# Tuning a minibinder against an Enterobacterales cation transporter

The target is a cation transporter from Enterobacterales, or possibly one domain of it.

Target sequence: MESEELSGLMMLRRFVTVEHHIPGRIRLRFTNRLIPSLGKGKLEKLEALCHPDNTLRSYSLNTHTGSLLLEYDAKQINPAVLTQLFGADDIAAQHALEQLVQSLSPSS

Starting binder sequence: SMKEILRELAKIMLEAASNAIDEFSIKELEGQIKFIRSLVKEDPDDEDLKKVLKKFEKALKKAQN

In silico complex, binder last:
């Protein structure tokens, strides 16, 4: 992933908080409520990535609350790395993002 | 793939960020515009992403005045 893409993702973190996270299940809350139209068409690509046997197993978006629930394979994505990615420590979050990209990038 | 998951997540994050666009500095707007342009290159059929790009470009122009 290019350095500009990493920098962009890092800045966007401040608009997301973790409401709830256990291994395999993370609920993200966006600081502004998402517009109801966000769900239409945009989620087709995210939905296509979801499968019980995939890294991402399912998603549920609530545009009313601005909440995104993701179910994922905790054997493929380390829950601690996800916590760091969305945490308050920018240095740890950058390291977590690099780990996610490096560990999966040749296969994806 | 993890890259595709991160890109789709980034699009949702950008939608949320666009609703708080007044909180961005000029440097932050410039950085996000470069990022959004790279996403548009990879998914040129995403019209909502192009709308987000226009919103950020408009905000940068306004902030420079």

All structures and binding effects here are computed predictions, not measurements.

## 1. What does valine in place of the binder's Ile33 do?

Computed binding stays about level. Neither side chain at this helix 2 position makes steady contact with the target, which probably explains why trimming one carbon matters so little. The starting sequence remains the working design.

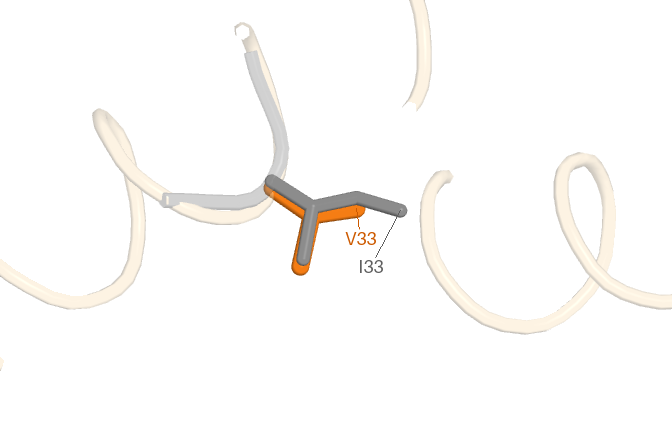
Valine in place of Ile33, with the old side chain gray and the new one orange; target residues, blue in close-ups, are too distant to appear here. Each close-up shows one of several predicted models, with close polar atoms joined by dashes; the text goes by what most predictions agree on, which may be fewer bonds.

## 2. What about alanine in place of Leu14?

Computed binding goes down, and the mutation is dropped. Leu14, in helix 1, rests against the target's Leu12, whereas the alanine variant cannot be placed reliably on the target. A lone methyl group is probably too short to maintain that hydrophobic contact.

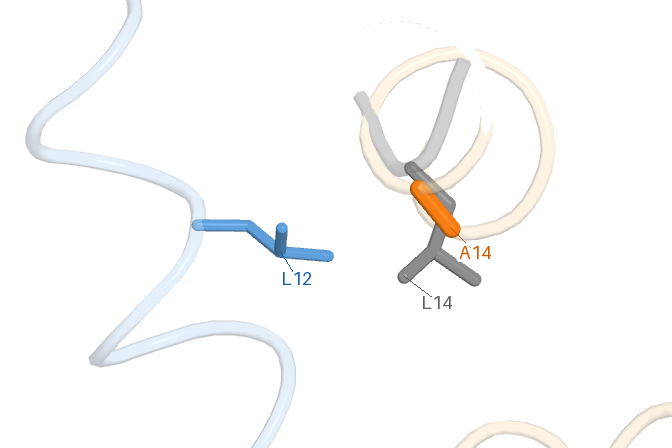
Alanine in place of Leu14, with the target's Leu12.

## 3. How does isoleucine in place of Glu28 fare?

There is little change in computed binding, so Glu28 stays. This helix 2 glutamate touches the target's Met11 and forms a salt bridge with its Arg14. Isoleucine keeps only the Met11 contact, and the binder shifts, trading several contacts along helix 1. The salt bridge appears dispensable, at least when Met11 stays covered.

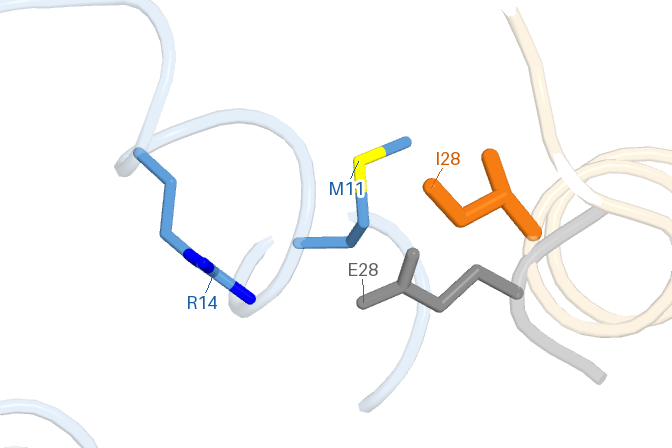
Isoleucine in place of Glu28, with the target's Met11 and Arg14.

## 4. Does asparagine in place of Glu42 make a difference?

Computed binding holds steady, and the working design is unchanged. Both residues only graze the target's Glu5 from helix 2. Removing a negative charge near another could ease repulsion, but this contact seems too marginal to matter.

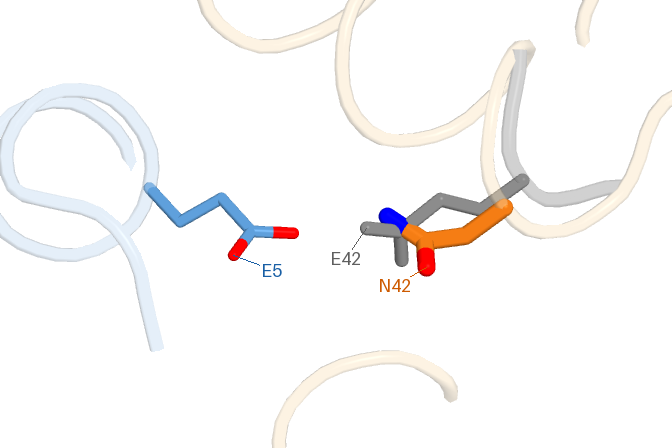
Asparagine in place of Glu42, with the target's Glu5.

## 5. What happens with glutamine in place of Asn19 and methionine in place of Gln32?

Computed binding goes up, and both mutations enter the working design. In helix 1, Asn19 hardly reaches the target's Arg33 and Ile35, while the longer glutamine settles against its Asn32. In helix 2, methionine gives up a hydrogen bond to the backbone of the target's Gly8 but keeps the contacts with its Met11 and Leu12. A nonpolar side chain plausibly suits those greasy neighbors, though either mutation could account for the gain.

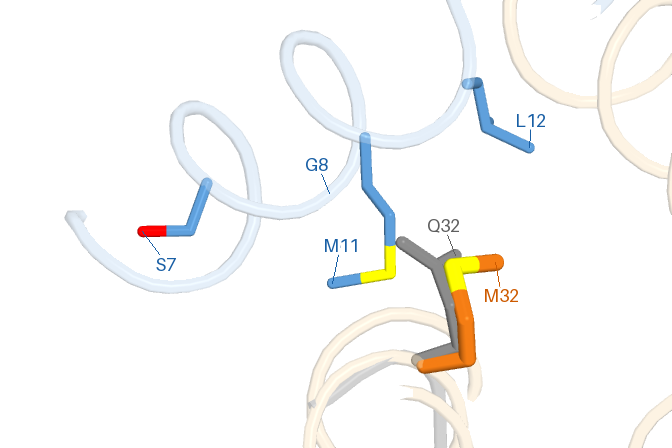
Methionine in place of Gln32, with the target's Ser7, Gly8, Met11 and Leu12.

## 6. What comes of tyrosine in place of Ala17, serine in place of Ala20 and alanine in place of Glu28?

Together they bring computed binding down, and none is kept. Tyr17 in helix 1 meets the target's Phe15, as alanine does, and Ser20 in the following loop adds a hydrogen bond to the target's Asn32. Ala28, however, loses the salt bridge and most of the contact with the target's Met11. Uncovering Met11 may be the cost, as may the extra bulk at position 17.

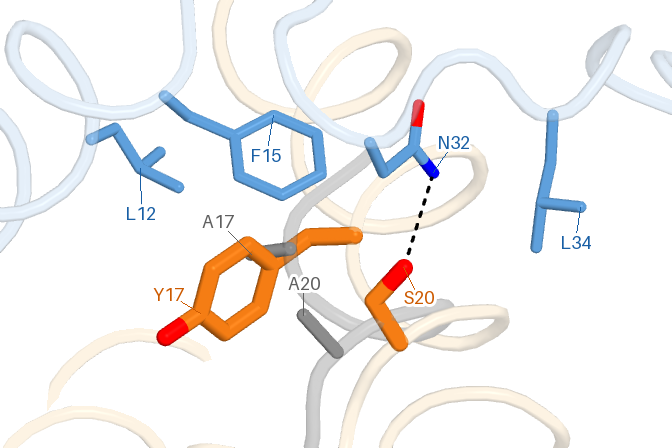
Tyrosine in place of Ala17 and serine in place of Ala20, with the target's Leu12, Phe15, Asn32 and Leu34.

## 7. How about alanine in place of Met13 and tyrosine in place of Phe24?

Computed binding falls, so the pair is set aside. Met13 reaches from helix 1 to the target's Leu9, Leu12 and Val16; alanine touches its Phe15 and Phe30 instead. The binder's Leu14 also loses the target's Leu12. In the loop, Tyr24 stays against the target's Phe15 and adds a hydrogen bond to its Asn32, apparently too little to offset the lost hydrophobic packing.

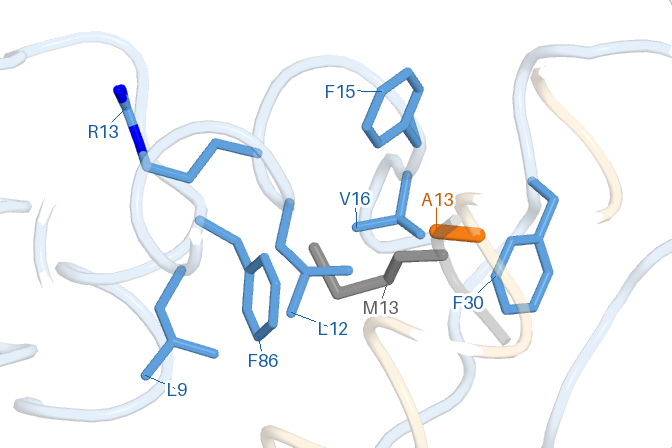
Alanine in place of Met13, with target residues including Leu9, Leu12, Phe15, Val16 and Phe30.

## 8. What follows from glutamine in place of Glu8, leucine in place of Met13 and arginine in place of Ser38?

Computed binding hardly moves, and the working design stays as it is. Gln8, in helix 1, keeps the target's Lys45 and trades its Leu46 for Leu49. Leu13 still covers the target's Leu12 and Val16. From helix 2, Arg38 forms salt bridges with the target's Glu2 and Glu4, where serine makes little contact. Meanwhile the binder's Ala16 loses its backbone hydrogen bond to the target's Asn32, so gains and losses may cancel.

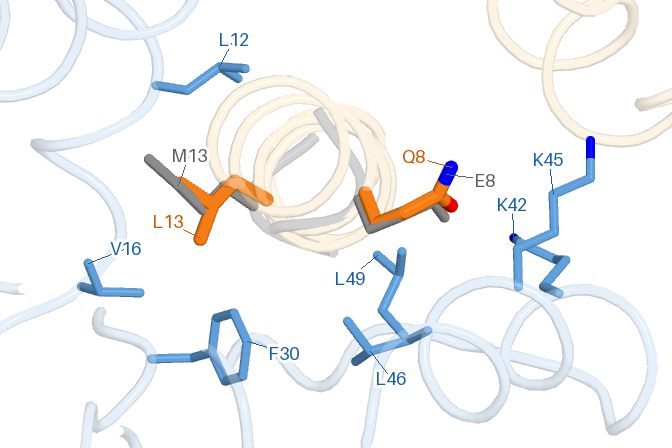
Leucine in place of Met13 and glutamine in place of Glu8, with target residues including Leu12, Val16, Phe30, Lys45 and Leu49.

## 9. Do methionine in place of Glu23 and glutamine in place of Asp48 change anything?

Computed binding is much the same, and neither is adopted. Loop position 23 only brushes the target's Arg14 and Phe15 with either side chain. In helix 3, Gln48 loses the aspartate's contact with the target's Lys42, suggesting that this contact contributes little.

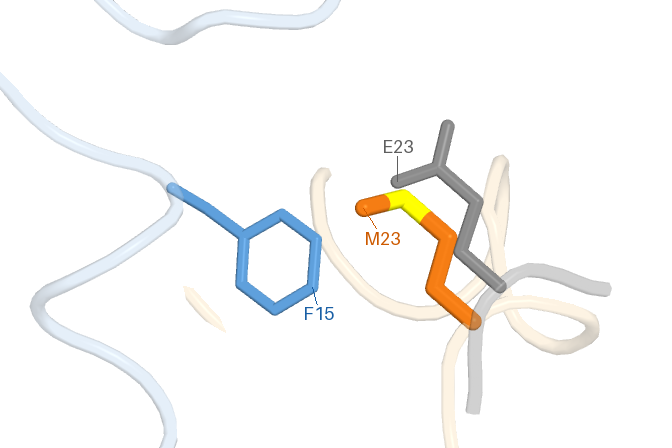
Methionine in place of Glu23, with the target's Phe15.

## 10. What do isoleucine in place of Lys3 and glutamate in place of Ala17 do?

They send computed binding down and are discarded. Both helix 1 positions gain partners: Ile3 adds the target's Val101 and Leu104 to its Met1, and Glu17 keeps the target's Phe15 while hydrogen bonding to its Asn32. The contacts do not readily explain the decline, although placing a charge against an aromatic ring may be costly.

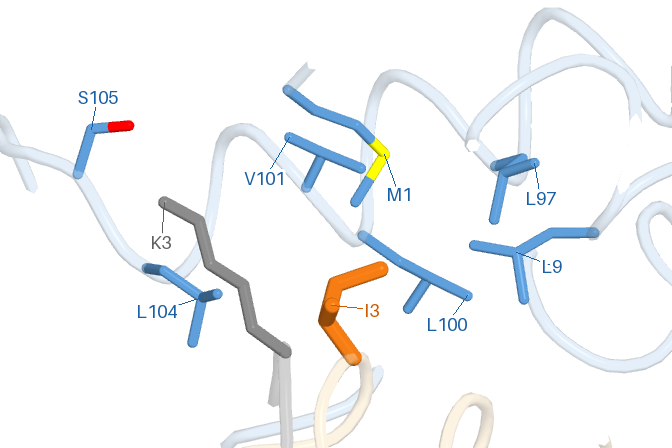
Isoleucine in place of Lys3, with target residues including Met1, Val101 and Leu104.

## 11. What is the effect of serine in place of Ala16?

Computed binding goes up, and Ser16 joins the working design. Like alanine, this helix 1 serine lies against the target's Phe30 and makes a backbone hydrogen bond to its Asn32. Nearby, the binder's Met13 gains a contact with the target's Arg13. The new hydroxyl may suit the polar groups around Asn32, but such similar contacts leave the reason uncertain.

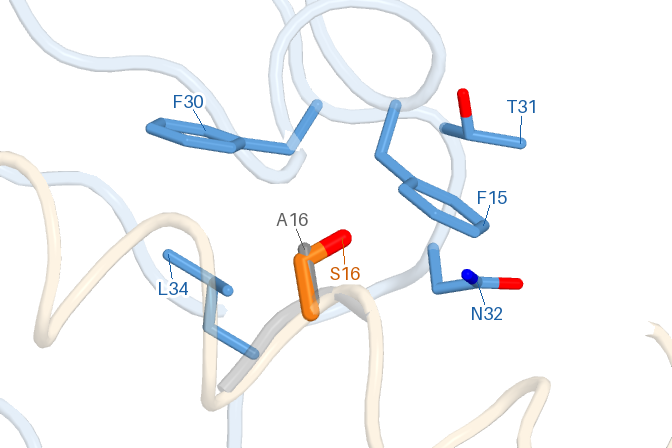
Serine in place of Ala16, with the target's Phe15, Phe30, Thr31, Asn32 and Leu34.

## 12. How does aspartate in place of Lys3 compare?

Computed binding is essentially unchanged, so the working design keeps lysine. Aspartate preserves the contact with the target's Met1 and adds a hydrogen bond to its backbone. A bond at the very end of a chain, where water is likely to compete, may be worth little.

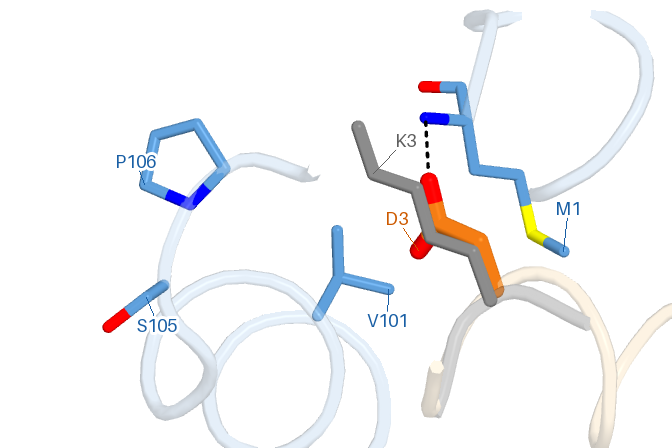
Aspartate in place of Lys3, with the target's Met1, Val101, Ser105 and Pro106.

## 13. What happens with histidine in place of Gln19 and lysine in place of Phe35?

Computed binding goes down sharply, and both are rejected. Phe35 lays its ring from helix 2 across the target's Glu5, Gly8 and Leu12. Lysine leaves Glu5 and Leu12 for the target's Met11 and a hydrogen bond to its Ser7. His19 touches the target's Leu34 and makes a backbone hydrogen bond to its Asn32, while the binder's Ser16 loses its own. Glycine leaves a hollow that a flat ring can cover, so losing Phe35 is a plausible cause, though not an isolated one.

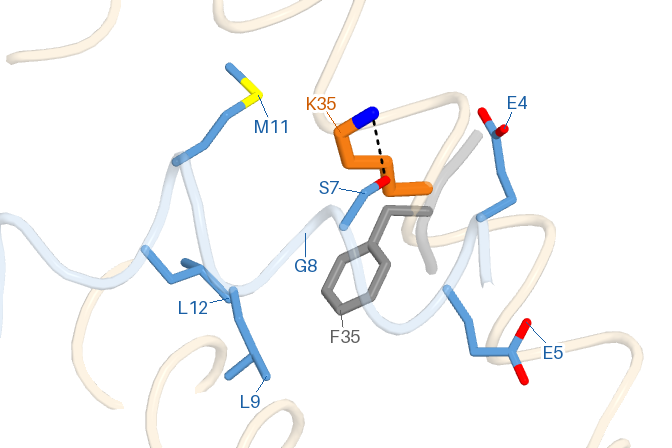
Lysine in place of Phe35, with target residues including Glu5, Ser7, Gly8, Met11 and Leu12.

## 14. What about glutamine in place of Glu8, methionine in place of Leu14 and glycine in place of Gln19?

This variant takes computed binding down and is not carried forward. Gln8 loses the target's Leu46, Met14 retains its Leu12, and Gly19 scarcely reaches its Asn32. Glycine removes a contacting side chain and tends to loosen helices, making it a reasonable suspect among the three.

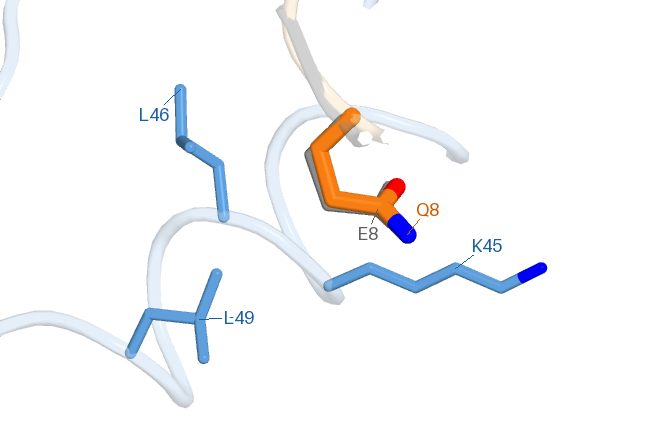
Glutamine in place of Glu8, with the target's Lys45, Leu46 and Leu49.

## 15. How do lysine in place of Arg7, valine in place of Glu28 and asparagine in place of Ser38 fare?

Computed binding drops steeply, and none is retained. In helix 1, Arg7 forms a salt bridge with the target's Glu5, whereas lysine finds no lasting partner. Val28 gives up the bridge to the target's Arg14 and, like alanine earlier, nearly loses its Met11. Asn38 adds a hydrogen bond to the target's Glu4, but the losses on both helices seem to outweigh it.

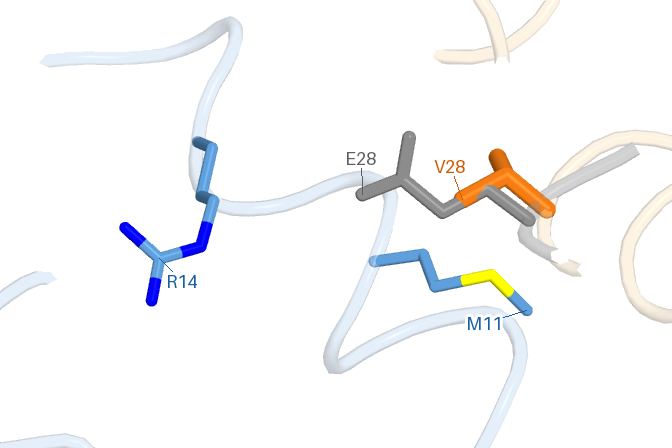
Valine in place of Glu28, with the target's Met11 and Arg14.

## 16. What comes of tyrosine in place of Glu4 and glutamate in place of Leu14?

Computed binding goes far down, leaving the working design as it is. In helix 1, Glu4 normally touches the target's Leu49, and Leu14 its Leu12. The variant has no dependable predicted arrangement, so its new contacts are unknown. Given the earlier alanine result, a charge at hydrophobic position 14 is the likelier problem, though tyrosine may contribute.

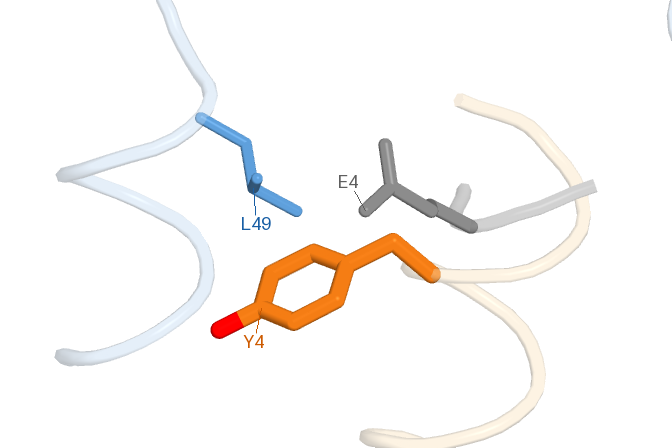
Tyrosine in place of Glu4, with the target's Leu49.

## 17. What do tyrosine in place of Phe35 and glutamate in place of Asp48 do?

Computed binding goes down, and the pair is dropped. Tyr35 keeps the target's Glu5, Gly8 and Leu12, and Glu48 keeps a salt bridge to its Lys42, so the direct contacts offer no explanation. Elsewhere, the binder's Ala10 and Met13 lose the target's Leu9 and Arg13, respectively. The added hydroxyl may be awkward to bury, but that is conjecture.

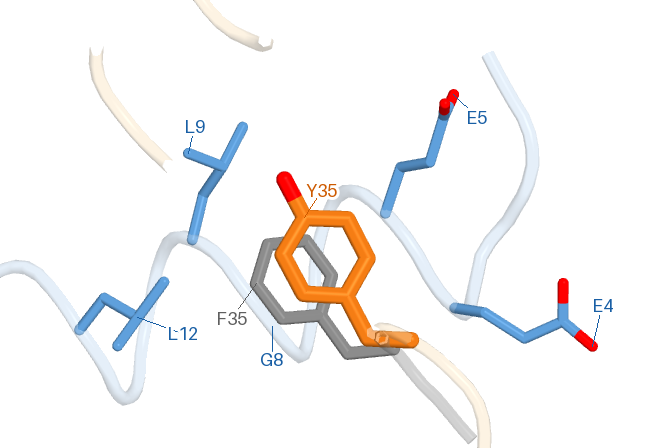
Tyrosine in place of Phe35, with the target's Glu4, Glu5, Gly8, Leu9 and Leu12.

## 18. How about aspartate in place of Lys3, isoleucine in place of Ser38 and histidine in place of Glu42?

Computed binding goes up by a wide margin, and all three are kept. Where Ser38 only skims the target's Glu5, isoleucine nestles against its Glu2, Glu4 and Glu5, presumably along their nonpolar stems. His42 removes a negative charge near that acidic stretch but makes little contact. Asp3 again bonds to the backbone of the target's Met1, and Phe35 regains the target's Leu9. Since Asp3 alone changes little, Ile38 is the leading candidate, although no variant separates it from His42.

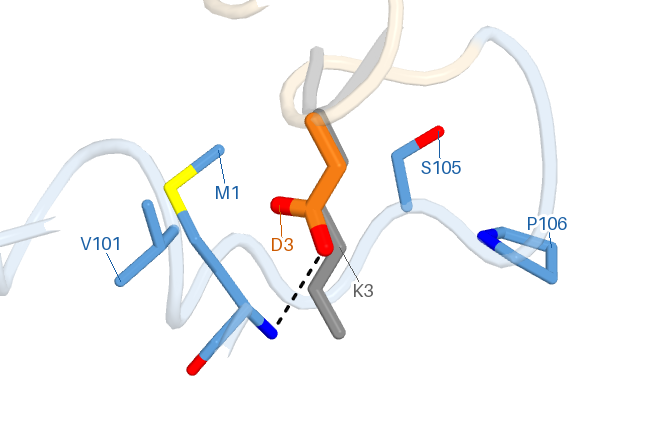
Aspartate in place of Lys3, with the target's Met1, Val101, Ser105 and Pro106.

## What does this target want from a binder?

Variant 18 is the best design overall, with computed binding far above the start. It carries Asp3, Ser16, Gln19, Met32, Ile38 and His42.

Final binder sequence: SMDEILRELAKIMLESASQAIDEFSIKELEGMIKFIRILVKHDPDDEDLKKVLKKFEKALKKAQN

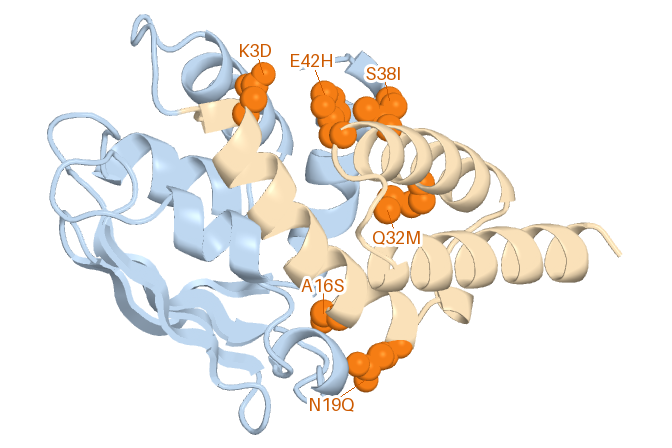
The final complex, with the target pale blue, the binder pale orange and side chains that differ from the start as orange spheres.

The predictions favor hydrophobic cover around the target's Leu12: leucine at binder position 14, a sizable nonpolar residue at 13, methionine at 32 and phenylalanine at 35. Of these, only position 14 is tested alone. At 28, reaching the target's Met11 appears to matter more than carrying a charge.

Near the target's Phe30 and Asn32, they favor serine at 16, the only single mutation to raise computed binding, along with glutamine at 19. Against the target's acidic Glu2, Glu4 and Glu5, the preferred combination includes arginine at 7 for a salt bridge and isoleucine at 38 for packing.

The predictions argue against shrinking Leu14. More tentatively, because the mutations come in groups, they disfavor a charge at 14, alanine at 13, bulk or charge at 17, glycine at 19, short side chains at 28 and more polar ones at 35. Extra hydrogen bonds repeatedly fail to rescue computed binding when hydrophobic contacts are lost.